# Mutating a minibinder against ClpS

The target is the bacterial ATP-dependent Clp protease adapter protein ClpS.

Target sequence: MGASTSTIQKTRVKVKEPKRYKVIMHNDDFTSMEFVIFVLMNIFNKNEMEANDLMMKVHKGGSAIVGTYSYDIAKSKMEKTTALARQEGFPFKVTIEVV

Starting binder sequence: MSEEIVRREVEALRKLASLPIDKAIDAYSEYTKEFNGEVPASKSMELQEEAVERIGDKELEEILEALYEAAPTRIIAHGLFVLLKVIYKKRRRQ

Computed backbone of the complex, before any changes:
Amino acid sequence: MGASTSTIQKTRVKVKEPKRYKVIMHNDDFTSMEFVIFVLMNIFNKNEMEANDLMMKVHKGGSAIVGTYSYDIAKSKMEKTTALARQEGFPFKVTIEVV
Amino acid sequence: MSEEIVRREVEALRKLASLPIDKAIDAYSEYTKEFNGEVPASKSMELQEEAVERIGDKELEEILEALYEAAPTRIIAHGLFVLLKVIYKKRRRQ
């Protein structure tokens, strides 16, 4: 019975594993700290301390990973964040990368 | 130059307790846009912390109360409330 699951079946199991995407926030000198905190809490579900720490990391360190999600969720959060940033007049850059 | 930026930040923060909150938030937003790009983001964090240090606990509590009231409807108020609350809690502990 174990040999009936061929290399093809094992390959199909590997192919079915969904890729994970990290969402990255990038520093700029124009986006306000309070905007970044709001987004981290309300779009990325961070608590107050987590949001503050990540905001500081972005502003001091240039960028930070703020979450890891399936492609559709990562893209949706990136697009929602970007749209909100432009609405508020900020050039805030958010990208996604496969893990 | 740093002292002038800190002084302007203190004035912007104090307006949050002394003006109608929507007007105060608009003024704070205008202040931050004038300031944006003048110094690196990491430096602006340091200058804000210095400005908050010049505001006594009672006045900071009044500012926090005003921001809390506006936070459900104003994005800037929500984020600023959290930012200032973290600073306030840190200085009331070691």

All structures and binding outcomes described here are computed predictions, not measurements.

Trial 1. Y28D replaces a tyrosine in binder helix 2 that only grazes target E34. Once Y28D is in the sequence, affinity is predicted to be much lower. No reliable bound arrangement emerges, perhaps because aspartate repels the glutamate or because the ring supports the binder's own fold. The starting design remains the running best.

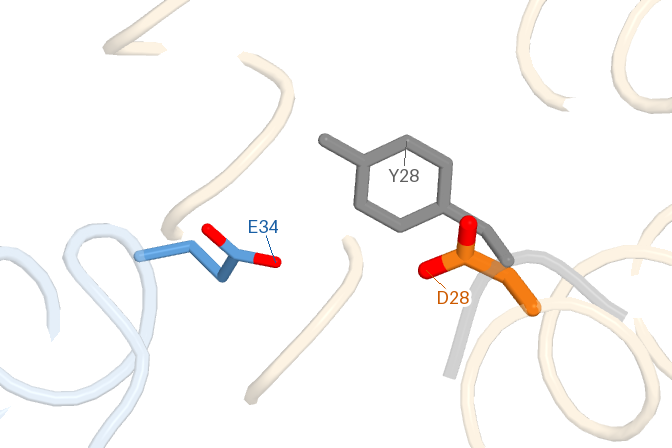
Y28D beside target E34, with the old side chain in gray, the new one in orange and the target in blue. Dashes in these pictures mark polar contacts in a single prediction; some don't hold up in repeat predictions, and the text doesn't count them.

Trial 2. Here S42L is examined, at a helix 3 serine in light contact with target H59 and K60. Predicted binding is diminished by it. The variant's placement is uncertain; leucine may be too bulky or too greasy for this polar spot. Serine stays.

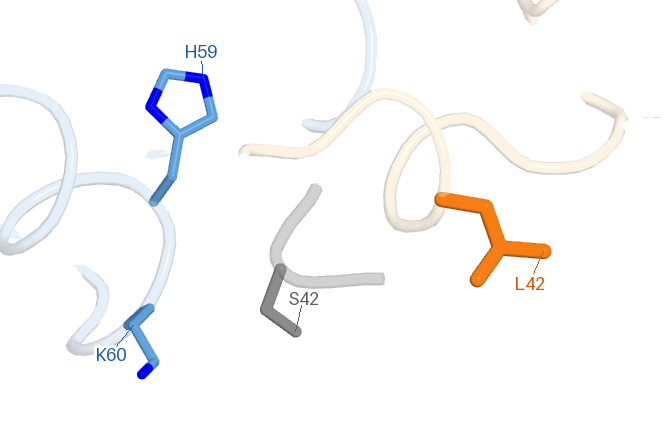
S42L overlaid on the earlier design's pose, with target H59 and K60.

Trial 3. N36D alters a loop asparagine that rests against target F30 and hydrogen-bonds to its backbone. The computed outcome is a loss of binding strength, and the mutation is dropped. No dependable complex is found. Aspartate has nearly the same shape but cannot donate a hydrogen bond, and its charge may be unwelcome near target D29.

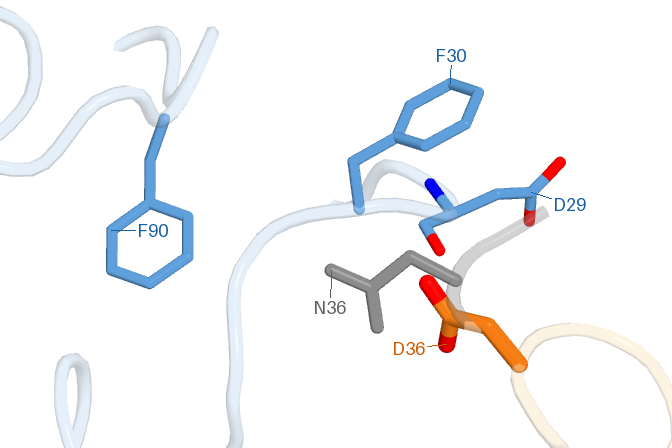
N36D with target D29, F30 and F90.

Trial 4. I75N+G79W+K85R changes three residues of helix 5. I75 lies against target F38 and L84, G79 skims target E34, I37 and F38, and K85 forms a salt bridge with target E48. The set counts as a heavy loser for predicted binding and is discarded. The binder has no well-defined position on the target. Lost hydrophobic contact at 75 and crowding at 79 are both plausible, but cannot be separated.

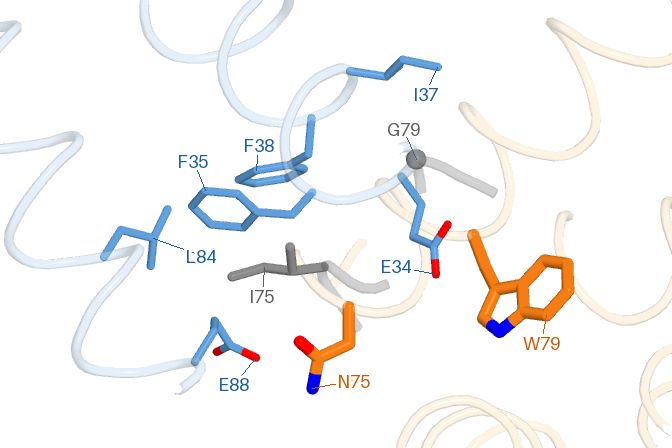
I75N and G79W overlaid on the earlier design's pose, with target E34, F35, I37, F38, L84 and E88.

Trial 5. S44N+G79Y enlarges a helix 3 serine that brushes target M33, along with the glycine facing target E34, I37 and F38. The variant's modelled grip is far looser than before, so neither mutation is kept. Its docking is unresolved. Both trials with an aromatic residue at 79 suggest that there is little room here, although neither isolates that change.

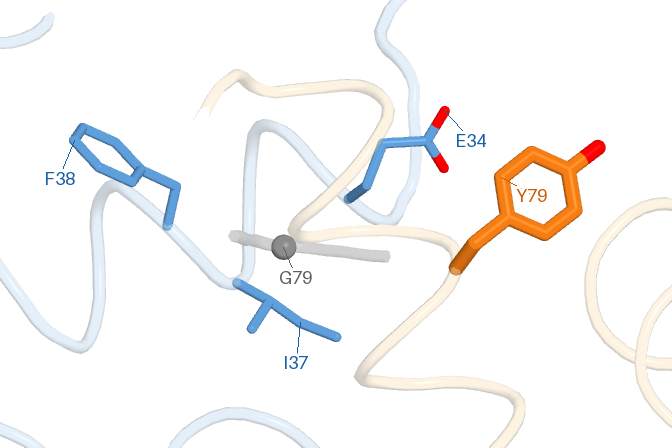
G79Y overlaid on the earlier design's pose, with target E34, I37 and F38.

Trial 6. Q48M replaces a helix 3 glutamine that sits against target M33. Following Q48M, the complex shows greatly improved predicted binding, and the variant becomes the running best. M48 keeps the contact with target M33, and binder S44 now settles against that residue too, while binder M45 loses contact with target H59. Methionine offers a reach similar to glutamine's without the polar amide, which probably suits a hydrophobic partner better.

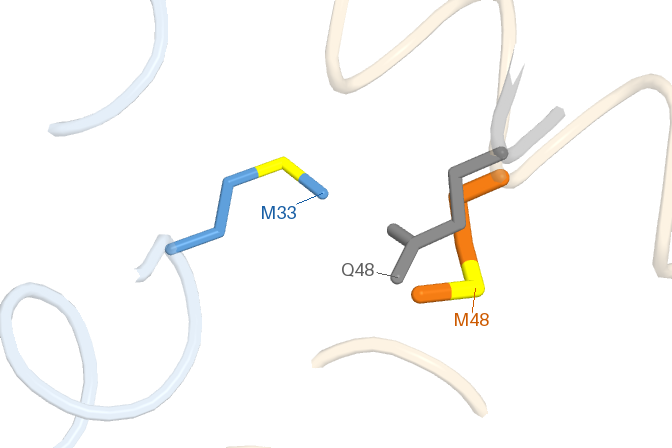
Q48M with target M33.

Trial 7. I75Y+I76R changes neighbours in helix 5: I75 now contacts target F38, L84 and E88, and I76 leans on target E34. With both mutations in the sequence, affinity is expected to be lower. Y75 touches target F38 and E88 and hydrogen-bonds to the latter, but loses L84. R76 leaves target E34 for a salt bridge with E88. The new polar bonds may not repay the lost packing, and the pair is set aside.

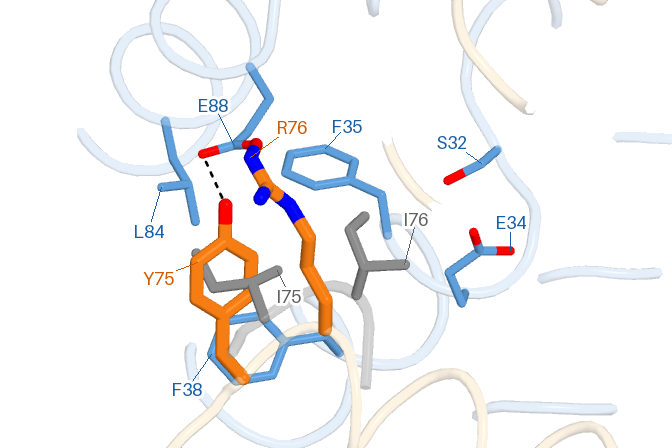
I75Y and I76R with target S32, E34, F35, F38, L84 and E88.

Trial 8. Here S44A is examined, removing the hydroxyl from the helix 3 serine that rests on target M33. Predicted binding is sharply diminished, and the running best is unchanged. No trustworthy bound structure results, and the contacts do not explain so large an effect from so small a change.

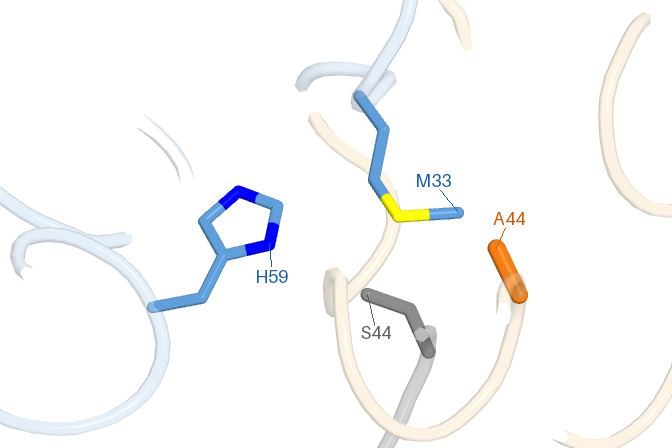
S44A overlaid on the earlier design's pose, with target M33 and H59.

Trial 9. I76N+V82R+L83Y replaces three aliphatic residues of helix 5. I76 meets target E34, V82 meets target I37, M41 and E48, and L83 meets target M33 and I37. The predicted outcome is a large loss of binding, and the set is rejected. The complex is poorly defined. A long charged side chain and a bulky ring may fit badly on this mostly hydrophobic surface, though no single mutation can be blamed.

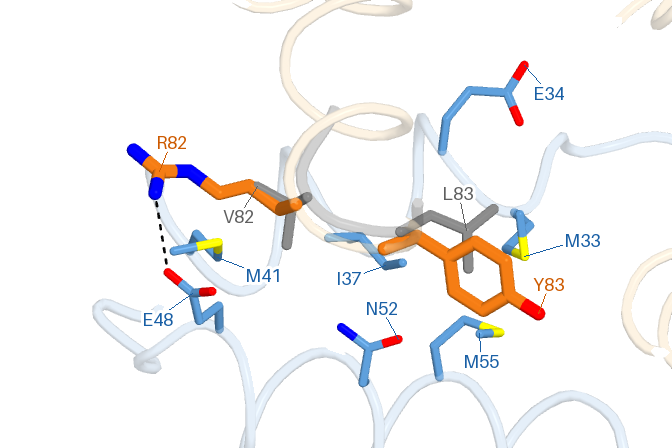
L83Y and V82R with target M33, E34, I37, M41, E48, N52 and M55.

Trial 10. V39L+K89E changes a loop valine that grazes target D29 and a helix 5 lysine with no persistent target contact. The pair rates as a heavy loser for computed binding and is not kept. Neither new residue holds a contact. Elsewhere, binder K85 gains packing against target E48, but binder N36 loses its hydrogen bond to the target F30 backbone. A disturbed loop could be responsible, as could added negative charge near target E48.

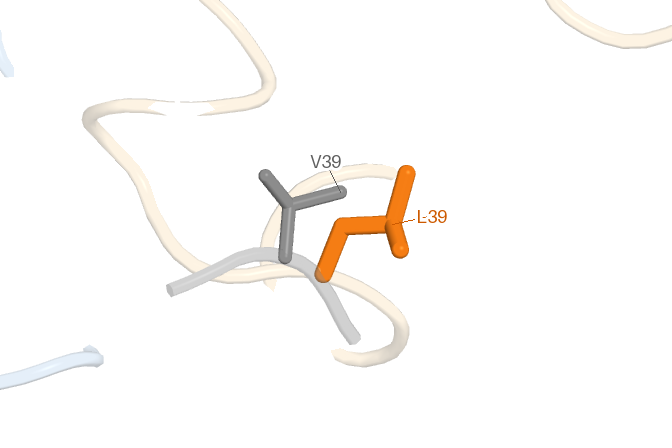
V39L, with no target residue close enough to be drawn.

Trial 11. E9Q+S44A+T73S combines the alanine substitution beside target M33 with mutations in helix 1 and a loop, at positions that make no lasting target contact. The variant's predicted grip is tighter than before, and all three mutations enter the running best. A44 lies against target M33, while Q9 and S73 stay off the interface. Since S44A alone is harmful in trial 8, one or both companions apparently matter, in a way the contacts do not reveal.

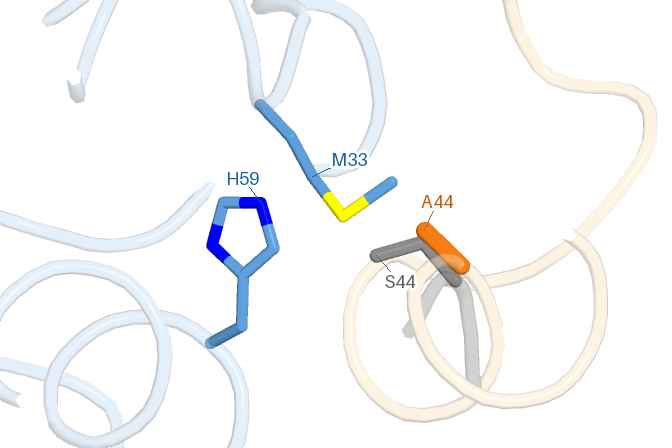
S44A with target M33 and H59.

Trial 12. Y28N+M48V+K89H spans three helices. In the running best, Y28 hydrogen-bonds to target E34, M48 presses on target M33, and K89 just reaches target E48. Following these mutations, the modelled complex shows severely impaired binding, and they are dropped. No clear binding mode remains. Short, branched valine may fail to reach target M33, but the other two changes could also contribute.

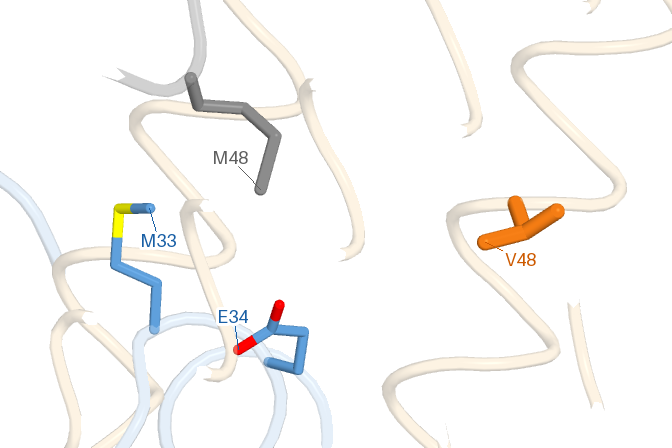
M48V overlaid on the earlier design's pose, with target M33 and E34.

Trial 13. R91K exchanges one positive residue for another at a helix 5 position without stable target contact. Once R91K is in the sequence, affinity is predicted to be much lower. The binder cannot be placed reliably, and the contacts offer no explanation. Arginine is retained.

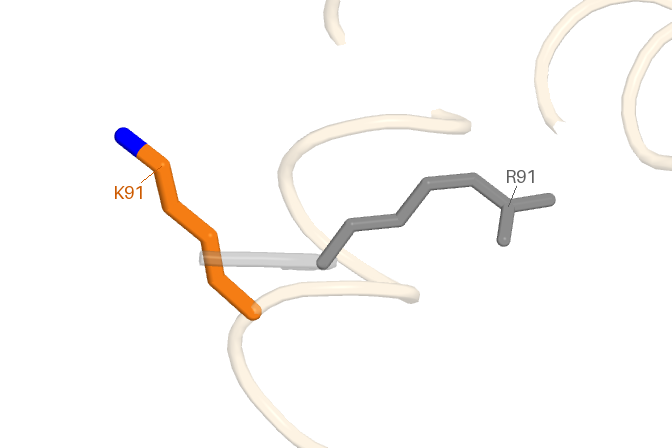
R91K overlaid on the earlier design's pose, with no target residue close enough to be drawn.

Trial 14. Here V82L is examined, at the helix 5 valine seated among target I37, M41 and E48. Computed binding is greatly diminished, so valine stays. No convincing complex forms in the prediction. Because leucine is also hydrophobic, the likely difficulty is size and shape: one extra carbon may hold the helices apart.

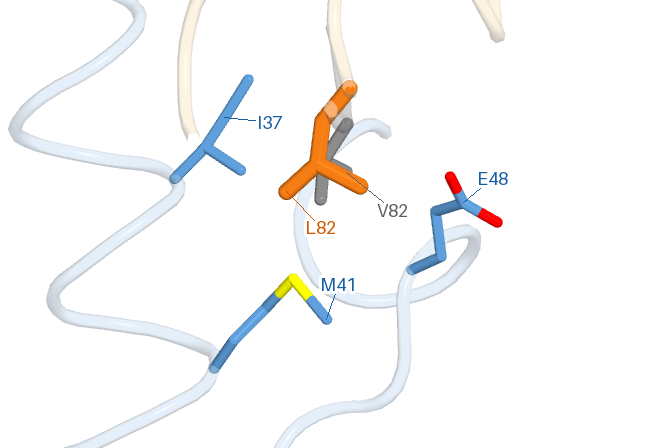
V82L with target I37, M41 and E48.

Trial 15. V39K+I75L alters the loop valine that brushes target D29 and the isoleucine lying on target F38, L84 and E88. The predicted outcome is a large loss of binding, and the pair is discarded. The new contacts are uncertain. The patch may prefer isoleucine's branching, or the loop may tolerate little change at 39.

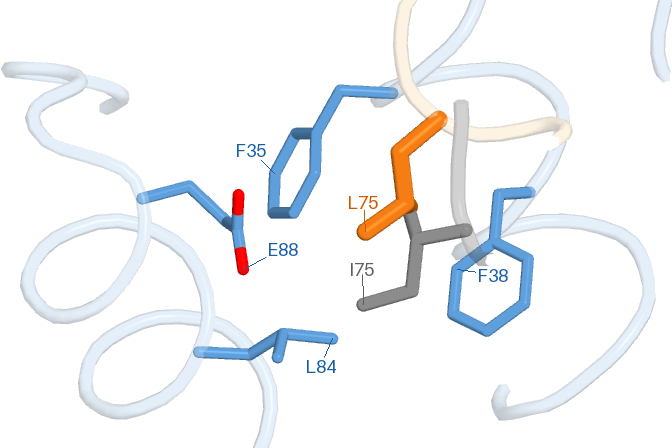
I75L with target F35, F38, L84 and E88.

Trial 16. I76A+H78Y changes two helix 5 residues. I76 by now only skims target E34, while H78 rests on target F38 and hydrogen-bonds to target N42. The pair counts as a winner for predicted binding and joins the running best. Y78 preserves both interactions and adds target M41, A76 still skims target E34, and binder K33 gains a hydrogen bond to the backbone of target E88. The larger ring plausibly covers more hydrophobic surface, though trimming position 76 may share the credit.

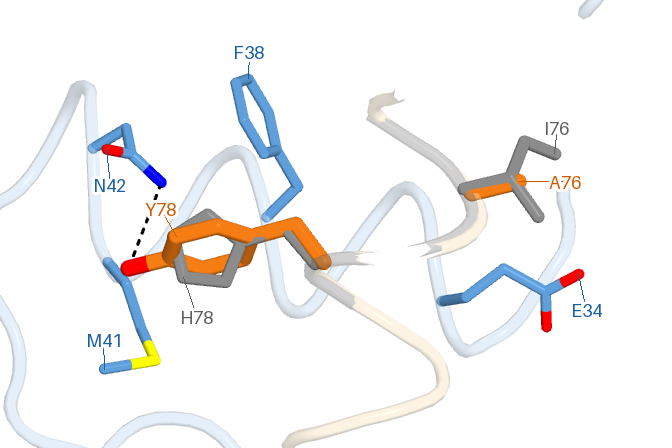
H78Y and I76A with target E34, F38, M41 and N42.

Trial 17. K33W+Y78W+K85H replaces the helix 2 lysine bonded to target E88, the tyrosine contacting target F38, M41 and N42, and the lysine paired with target E48. The variant's expected grip is far looser than before, and the running best stands. Its position on the target is unresolved. Putting two hydrogen bonds and a salt bridge at risk together may account for this.

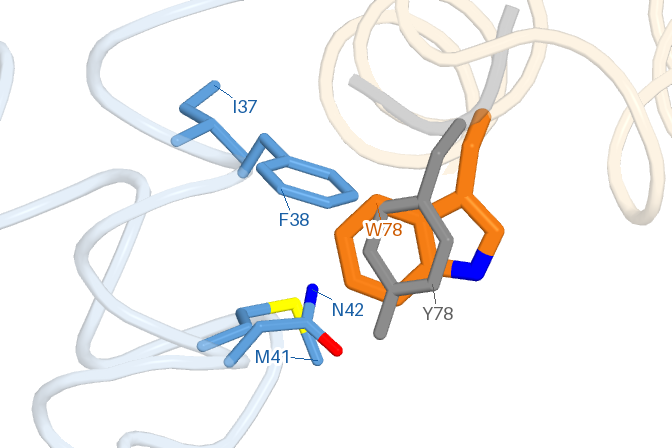
Y78W with target I37, F38, M41 and N42.

Trial 18. Y28E+M45I changes the tyrosine that again only grazes target E34 and a helix 3 methionine lying across target M33 and M56. Following these mutations, the complex shows strongly impaired predicted binding, and neither is kept. No dependable docking is obtained. Every replacement of Y28 accompanies a large loss, suggesting that its ring matters, but isoleucine may also lack the flexible reach needed at 45.

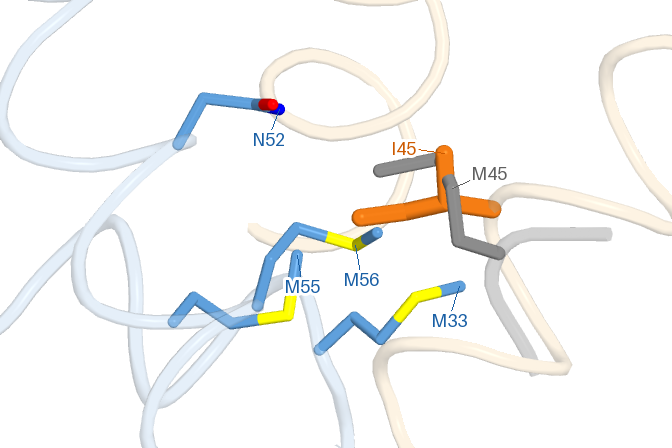
M45I overlaid on the earlier design's pose, with target M33, N52, M55 and M56.

Trial 19. P40N+A76H+L83V alters a loop proline lightly touching target D29, the alanine skimming target E34, and the leucine set against target M33 and I37. Once these mutations are in the sequence, affinity is predicted to be much lower, and they are rejected. The bound arrangement is uncertain. A looser loop, a poorly fitting histidine or a shorter side chain at 83 could each contribute.

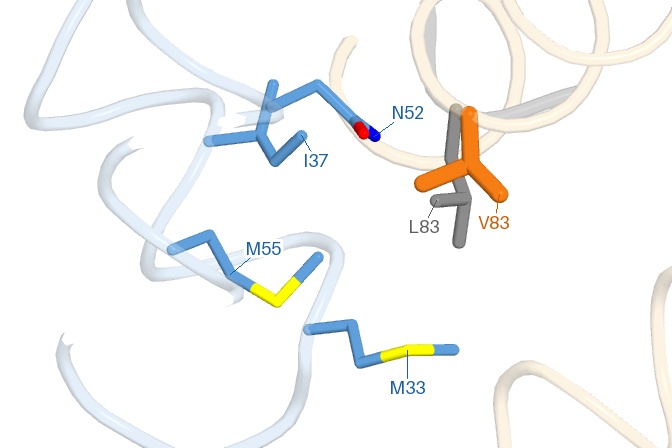
L83V with target M33, I37, N52 and M55.

The best design overall comes from trial 16. It carries E9Q+S44A+Q48M+T73S+I76A+H78Y and is predicted to bind far better than the starting design, with a confidently modelled interface.

Final binder sequence: MSEEIVRRQVEALRKLASLPIDKAIDAYSEYTKEFNGEVPASKAMELMEEAVERIGDKELEEILEALYEAAPSRIAAYGLFVLLKVIYKKRRRQ

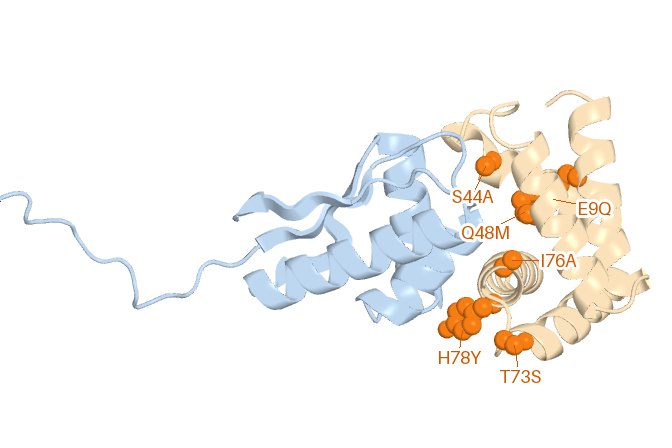
The whole final complex, with the target in pale blue, the binder in pale orange and the side chains that differ from the start as orange spheres.

The predictions favor a binder that covers the target's hydrophobic helical surface with closely fitted side chains. Binder A44, M45, M48 and L83 surround target M33, and methionine in place of glutamine at 48 is the one gain traced to a single mutation. Alanine at 44 is favored only alongside E9Q+T73S. Along helix 5, the preferred residues are isoleucine at 75 against target F38 and L84, tyrosine at 78 against target F38, M41 and N42 (tested together with alanine at 76), and a compact valine at 82 against target I37 and M41. Binder V86 extends this face to target M49 and N52.

Around that core, the predictions favor keeping the polar anchors. Binder N36 needs its neutral amide at the target F30 backbone, while the backbones of binder G37, A41 and S42 make hydrogen bonds across target D29, H59 and K60. Binder K33 reaches the backbone of target E88, and K85 and K89 pair with target E48.

The changes to avoid, on the evidence of single mutations, are aspartate at binder positions 28 and 36, leucine at 42 and 82, and, without an evident reason, lysine at 91. Combined mutations also argue, less firmly, against aromatic rings at 79, replacements at 39 and 75, and shorter branched side chains at 45, 48 and 83.